Biochemist: The target is the toxin RelE2 from Alphaproteobacteria: MNIKFSGRAEADLDAIHDYIARHNEAAAERVIQRILQAVAVLENFPLLGRDGSVDGTREFPIARLPYFVVYRIVDEAQLRVLTIMHTARQYPPS

The starting nanobody is: EVQLVESGGGVVQPGRSLRLSCAASGFFIQFYSMHWVRQAPGKGLEWIGNIGSDGSTNYNPSLKSLVTISRDDSTNTLYLQMNSLRAEDTAIYYCARASFATGRLNYWGKGTLVTVSS

Modelled complex:
Amino acid sequence: MNIKFSGRAEADLDAIHDYIARHNEAAAERVIQRILQAVAVLENFPLLGRDGSVDGTREFPIARLPYFVVYRIVDEAQLRVLTIMHTARQYPPS
Amino acid sequence: EVQLVESGGGVVQPGRSLRLSCAASGFFIQFYSMHWVRQAPGKGLEWIGNIGSDGSTNYNPSLKSLVTISRDDSTNTLYLQMNSLRAEDTAIYYCARASFATGRLNYWGKGTLVTVSS
């Protein structure tokens, strides 16, 4: 299954990186790498995420990080990452 | 720590081929858009092309028939294959990593010099 990031998910990755990197560049890189590796697990096991708060989406929490991945299985060949959310933030937005 | 180290430069005769390598550490190149850029003596930066995380490639139209970008995820290495080298291909060649959304080239190697000379 192929993984594609939406424009919003790409912006979320940059924002997460930049927020952490203001104080610790090495930590920012480690967090981003762990997020990307967690998303790569879904390539082989797309059903690991729970049914999402928004119909047609799924949510996959990232172990020991305060983030979860919101994604959609588009078809047999494609998974789309819609956003990467901090667990303390409201999702979906009201 | 993010590091990019180019290698494979040197003096080469016109008409020959050359493959440059970019060894990456501190991140996995398979997740990023990776780019090659060159700078000829006394000139500005010239974008050569990229390989995206999905393996798709895009090239500067003026160079498209002469270059191929590839990567090896198991060795975390980016490659630039250059064919039919000409004197105007003399330049310092850099690899760079792009940010996800904006595509800015935030991390650069130190470059490797290619000189095309008889």

Structural biologist: All structures and effects on binding here are computed, and none has been tested experimentally.

Biochemist: Suppose we swap in Phe28Asp/Tyr107Arg, numbering sequentially along the nanobody. Is that an upgrade?

Structural biologist: Yes, a predicted upgrade, and it becomes the incumbent, the design we build on. In CDR3, Tyr107 hydrogen-bonds to target Glu25, whereas the positively charged Arg107 forms salt bridges with both Glu25 and Glu29. In CDR1, Phe28 hydrogen-bonds through the backbone to target Gln33, and Asp28 keeps that partner. Charge pairing plausibly explains the gain, though neither mutation is tested alone.

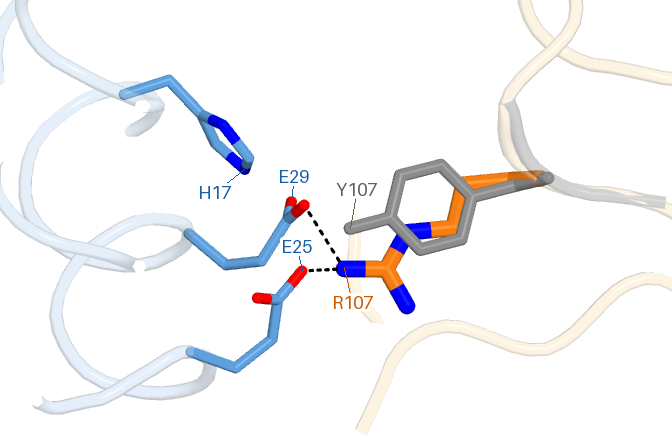
Tyr107Arg near target His17, Glu25 and Glu29, with the old side chain gray, the new one orange and target residues blue. Each close-up shows one of several predicted models, with close polar atoms joined by dashes; the text counts only contacts that most of the models share.

Biochemist: Which binds more tightly, Ser99Asn/Ala101Met or the incumbent?

Structural biologist: The incumbent, by a wide predicted margin. Its CDR3 lies against a target helix, where Ser99 grazes target Asp14, while Ala101 rests on target Glu10 and Ala11 and makes a backbone hydrogen bond to Asp14. Both replacements are larger, but the variant cannot be placed reliably, so the cause is unclear.

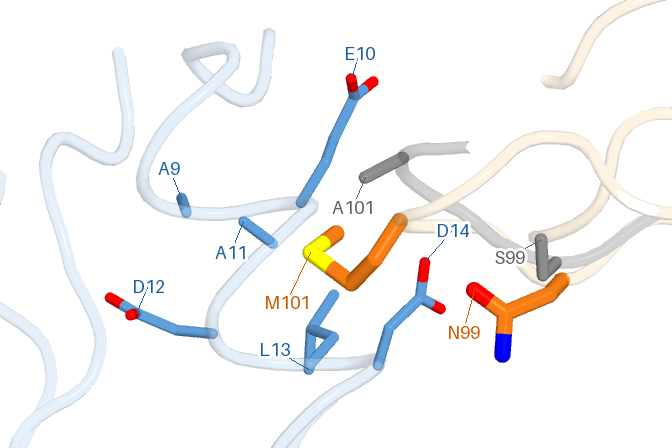
Ser99Asn/Ala101Met laid onto the incumbent's complex, near target Glu10, Ala11 and Asp14.

Biochemist: Does Ala101Leu/Arg107Lys make a better or a worse binder?

Structural biologist: A far worse one, by prediction. Leucine adds branched bulk beside target Glu10 and Ala11. Lysine keeps the charge facing target Glu25 and Glu29 but lacks arginine's broad hydrogen-bonding group. No dependable complex emerges to show which matters.

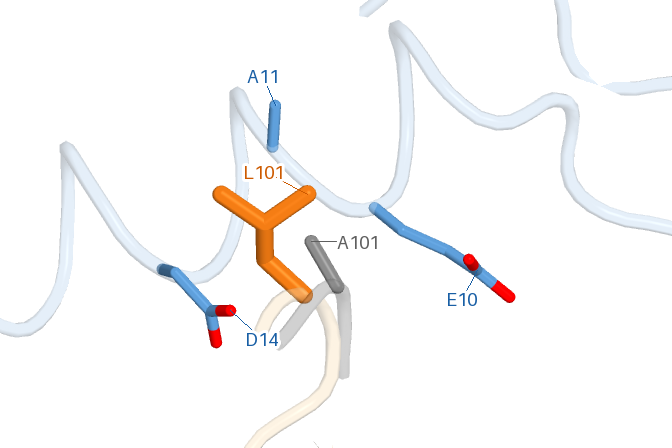
Ala101Leu beside target Glu10, Ala11 and Asp14.

Biochemist: What does Asp54Gly/Phe100Tyr do to affinity?

Structural biologist: It reduces predicted affinity. Position 54, in CDR2, has no lasting target contact either way. In CDR3, Phe100 nestles among target Glu10, Leu13, Ile32 and Leu36. The variant sits differently, with Tyr100 against target His17 and Ile32, though the backbone bond to Asp14 survives. The added hydroxyl may be unwelcome in that largely hydrophobic patch.

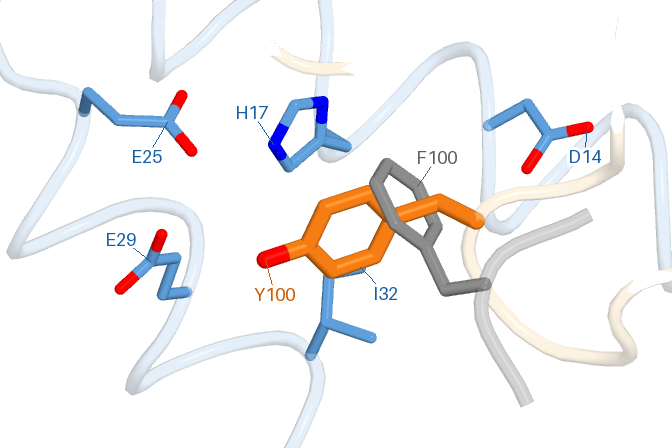
Phe100Tyr near target Asp14, His17 and Ile32, with the old binder laid onto the new arrangement.

Biochemist: How does Ser99Asn/Ala101Leu alter the interaction?

Structural biologist: The modeled interaction is greatly diminished. Small side chains beside target Glu10, Ala11 and Asp14 give way to larger ones, and the new contacts are uncertain. Both mutations have appeared in losing pairs, but combining them isolates neither.

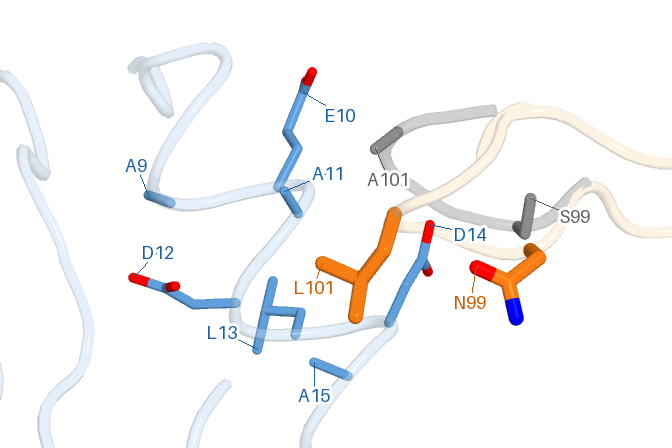
Ser99Asn/Ala101Leu overlaid on the incumbent's complex, near target Glu10, Ala11 and Asp14.

Biochemist: Would swapping in Phe100Leu/Ala101His be an upgrade?

Structural biologist: No, a steep predicted downgrade, with no trustworthy bound structure. Leucine is hydrophobic but may not fill the space the phenyl ring occupies among target Leu13, Ile32 and Leu36. Histidine's ring, introduced beside target Glu10 and Ala11, could also contribute.

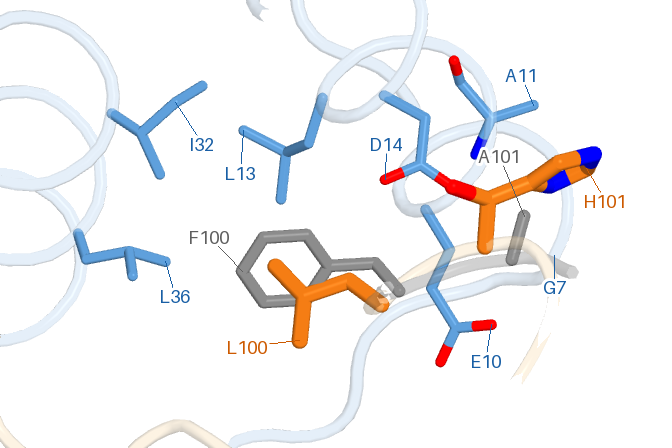
Phe100Leu/Ala101His with target Glu10, Ala11, Leu13, Ile32 and Leu36.

Biochemist: Compare Ser99Asn/Phe100Ala with the incumbent. Which binds more tightly?

Structural biologist: The incumbent is expected to, by far. Alanine removes the ring that meets target Leu13, Ile32 and Leu36, and the variant finds no convincing position. Lost hydrophobic contact is a reasonable guess, but Ser99Asn, beside target Asp14, confounds it.

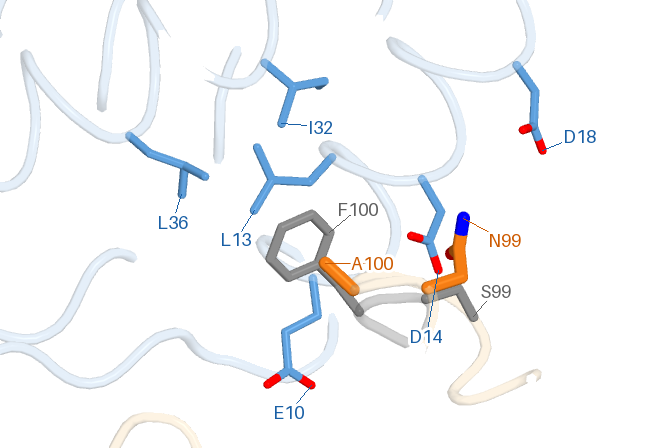
Ser99Asn/Phe100Ala laid onto the incumbent's complex, near target Leu13, Asp14, Ile32 and Leu36.

Biochemist: Is the binder better or worse with Asp28Glu/Arg97Ser?

Structural biologist: Much worse, as computed. Arg97, at the start of CDR3, forms a salt bridge with target Glu29 that serine cannot make. Glutamate lengthens the residue bonded to target Gln33. I suspect the missing charge, but there is no reliable complex to check.

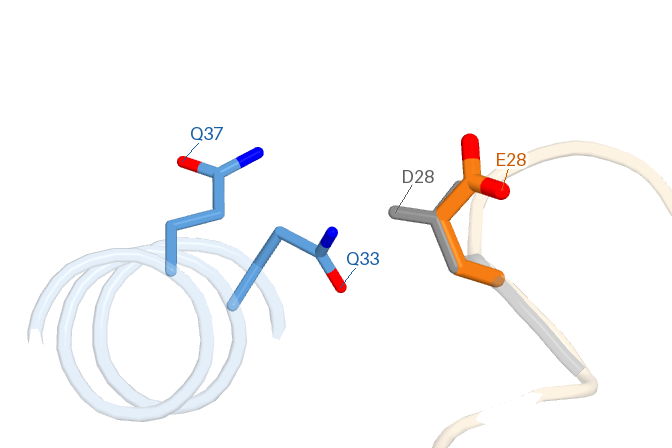
Asp28Glu overlaid on the incumbent's complex, near target Gln33 and Gln37.

Biochemist: What happens to affinity with Tyr32Pro/Arg107Tyr?

Structural biologist: It is predicted to fall sharply. The binder's Tyr32, in CDR1, leans on target Leu36, whereas proline holds no steady contact. Restoring Tyr107 trades the salt bridges with target Glu25 and Glu29 for packing and a hydrogen bond at Asp14. The binder shifts, and its Phe100 leaves target Ile32 and Leu36, suggesting that one or both mutated positions help seat that ring.

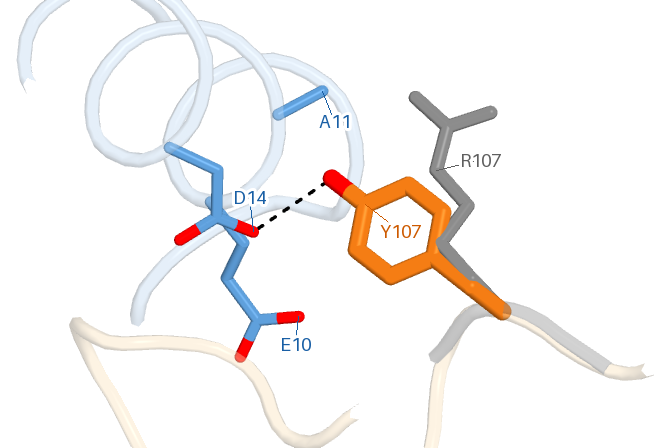
Arg107Tyr near target Glu10, Ala11 and Asp14, with the old binder laid onto the new arrangement.

Biochemist: How does Asp28Pro/Ala101Ser change the interaction?

Structural biologist: Its predicted strength is about the same, so the incumbent stays. Ser101 preserves alanine's contacts with target Glu10, Ala11 and Asp14. Pro28 loses the hydrogen bond to target Gln33, but binder Tyr32 gains one, and binder Phe31 reaches target Ile3 and Phe5. These changes may cancel out.

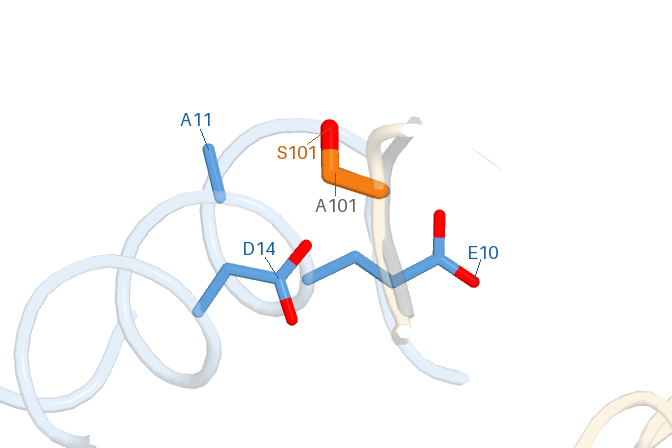
Ala101Ser beside target Glu10, Ala11 and Asp14.

Biochemist: Suppose we try Tyr32Arg/Ala101Ile. An upgrade?

Structural biologist: No, a large predicted downgrade. A charge replaces the aromatic ring against hydrophobic target Leu36, while isoleucine branches close to the backbone that bonds to target Asp14. Either could be disruptive, but the variant's placement is too uncertain to tell.

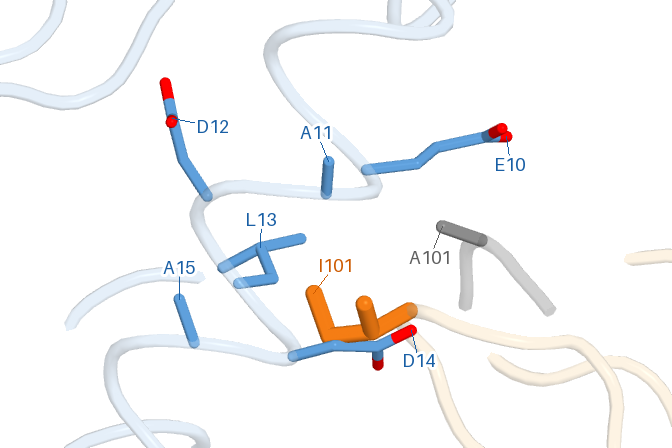
Ala101Ile laid onto the incumbent's complex, near target Glu10, Ala11 and Asp14.

Biochemist: Which holds the target more tightly, Asp28Leu/Phe100Leu or the incumbent?

Structural biologist: The predictions strongly favor the incumbent and leave the variant's contacts unresolved. Leu28 offers target Gln33 no polar side chain, and Leu100 offers target Leu13, Ile32 and Leu36 less surface. Another loss involving Phe100Leu hints that the ring matters.

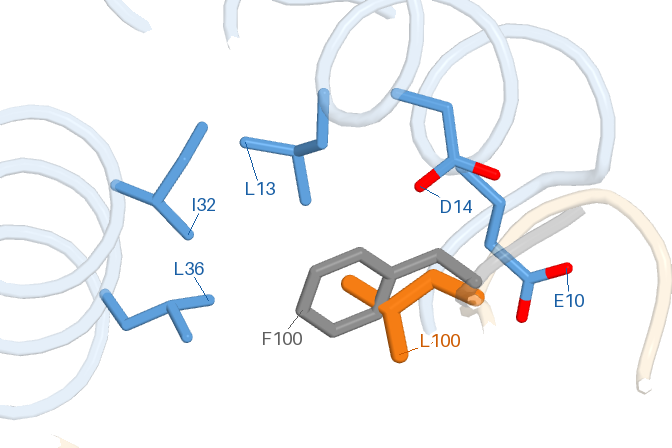
Phe100Leu among target Glu10, Leu13, Asp14, Ile32 and Leu36.

Biochemist: Does Tyr32Val/Ala101Arg make the binder better or worse?

Structural biologist: Far worse in the prediction. Valine has less reach than tyrosine toward target Leu36, and arginine replaces a methyl group with a long, charged chain near target Glu10 and Ala11. Without a credible complex, I cannot divide the blame.

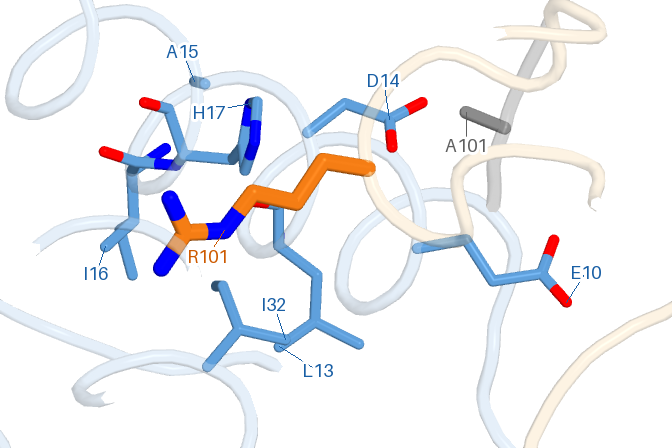
Ala101Arg overlaid on the incumbent's complex, near target Glu10, Leu13 and Asp14.

Biochemist: What does Arg97His/Ala101Asn do to affinity?

Structural biologist: It greatly lowers the computed affinity. Histidine is shorter and mostly neutral, a poor substitute in the salt bridge to target Glu29. Asparagine adds a polar amide beside target Glu10 and Ala11. The new contacts are unknown, but the result fits a need for Arg97.

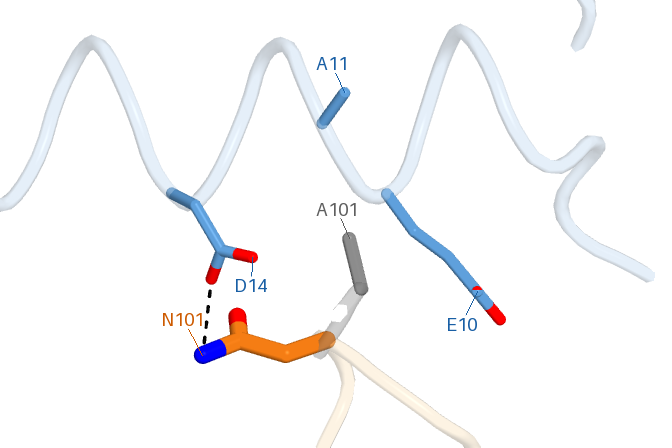
Ala101Asn beside target Glu10, Ala11 and Asp14.

Biochemist: How does Asp28His/Ser99His affect the interaction?

Structural biologist: It is predicted to be much diminished. Histidine replaces both the aspartate bonded to target Gln33 and the serine skimming target Asp14. Position 99 may have little room, though no well-defined complex confirms that.

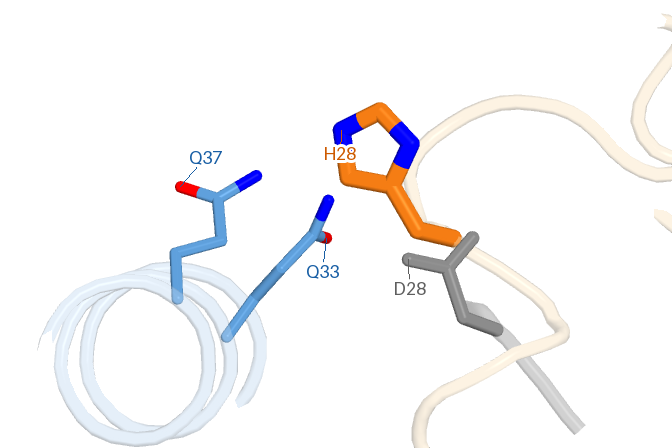
Asp28His near target Gln33 and Gln37.

Biochemist: Would Ser99Phe/Ala101Pro be an upgrade?

Structural biologist: No, a severe modeled downgrade, with no clear binding arrangement. Proline constrains the loop and lacks an amide hydrogen, which could cost position 101 its backbone bond to target Asp14. Phenylalanine might also crowd the spot where serine only brushes that aspartate.

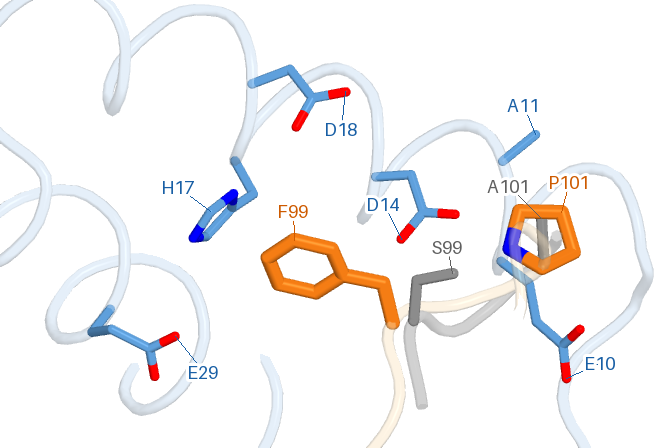
Ser99Phe/Ala101Pro with target Glu10, Ala11, Asp14 and His17.

Biochemist: Between Ala101Arg/Thr102Ser and the incumbent, which binds more tightly?

Structural biologist: The variant is predicted to, and it becomes the incumbent. Arg101 retains alanine's contacts, reaches target Gly7 and forms a salt bridge with Glu10. Where Thr102 hardly meets target Asp14, Ser102 makes a backbone hydrogen bond, and binder Arg104 gains a salt bridge with target Asp18. CDR3 now appears to complement this acidic helix face.

Size alone therefore cannot explain the earlier losses involving position 101. Ala101Arg itself fares badly alongside Tyr32Val, so either that mutation is harmful or arginine needs Ser102 beside it.

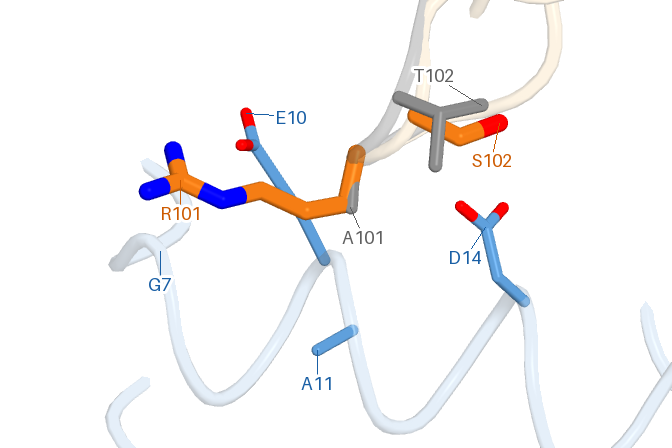
Ala101Arg/Thr102Ser with target Gly7, Glu10, Ala11 and Asp14.

Biochemist: Does Arg101Gly/Ser102Arg give a better or a worse binder?

Structural biologist: A worse one, as modeled. Gly101 keeps the backbone bond to target Asp14 but loses the packing and the Glu10 salt bridge. Arg102 loses serine's bond to Asp14, and binder Arg104 parts from target Asp18. Binder Asp28 regains a hydrogen bond to target Gln33 and binder Phe100 settles against Asp14, apparently without compensating. The charge's exact position seems to matter.

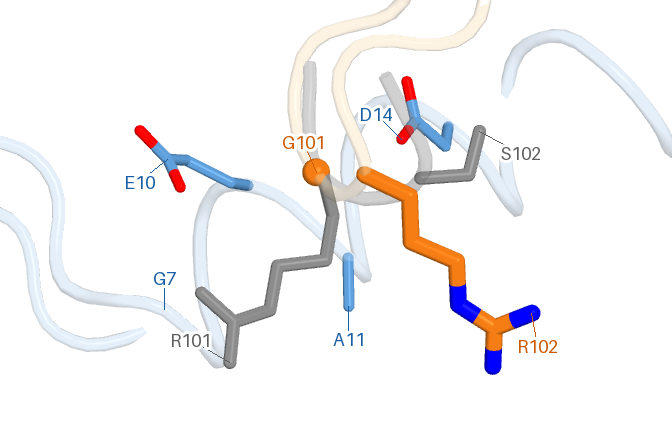
Arg101Gly/Ser102Arg with target Gly7, Glu10, Ala11 and Asp14.

Biochemist: What does Phe27His/Asp28Ser do to affinity?

Structural biologist: It raises predicted affinity, and both mutations are kept. In the incumbent, Phe27 and by now Asp28 only graze target Gln33. His27 lies against it, and Ser28 makes a backbone hydrogen bond to it. Binder Gln30 gains a hydrogen bond to target Glu43, and binder Phe31 meets Ile3 and Phe5 on a target strand. CDR1 as a whole seems better seated, though neither mutation can take sole credit.

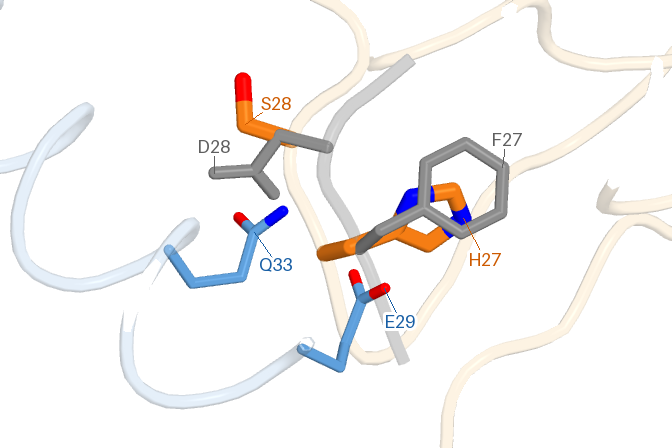
Phe27His/Asp28Ser near target Glu29 and Gln33.

Biochemist: Which design is best overall?

Structural biologist: The one carrying Phe27His/Phe28Ser/Ala101Arg/Thr102Ser/Tyr107Arg relative to the start. It is predicted to bind far better than the starting nanobody, with a confidently modeled interface.

Its sequence is: EVQLVESGGGVVQPGRSLRLSCAASGHSIQFYSMHWVRQAPGKGLEWIGNIGSDGSTNYNPSLKSLVTISRDDSTNTLYLQMNSLRAEDTAIYYCARASFRSGRLNRWGKGTLVTVSS

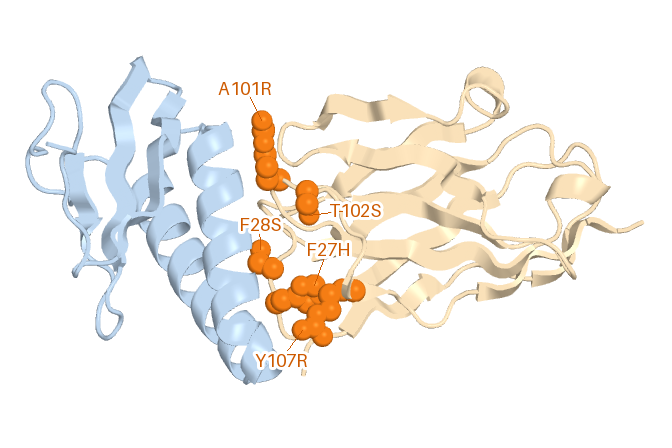
The final complex, with the target pale blue, the binder pale orange and side chains that differ from the start as orange spheres.

Biochemist: What does this target want from a binder?

Structural biologist: The predictions favor aromatic contacts flanked by positive charges. Binder Phe100 fits among target Leu13, Ile32 and Leu36. Binder Tyr32 also covers Leu36, and binder Phe31 spans target Ile3, Phe5, Leu36, Val39 and Ala40.

Binder arginines pair with acids on the target's helices: Arg97 with Glu29, Arg101 with Glu10, Arg104 with Asp18, and Arg107 with Glu25 and Glu29. Binder positions 100 to 102 make backbone hydrogen bonds to target Asp14, with small serines at 99 and 102. In CDR1, polar His27, Ser28 and Tyr32 meet target Gln33, while binder Gln30 reaches target Glu43.

The predictions argue against replacing Phe100, Tyr32 or Arg97, enlarging Ser99, giving up Arg107, or moving the arginine from 101 to 102. Because every trial pairs mutations, each of these preferences remains an inference.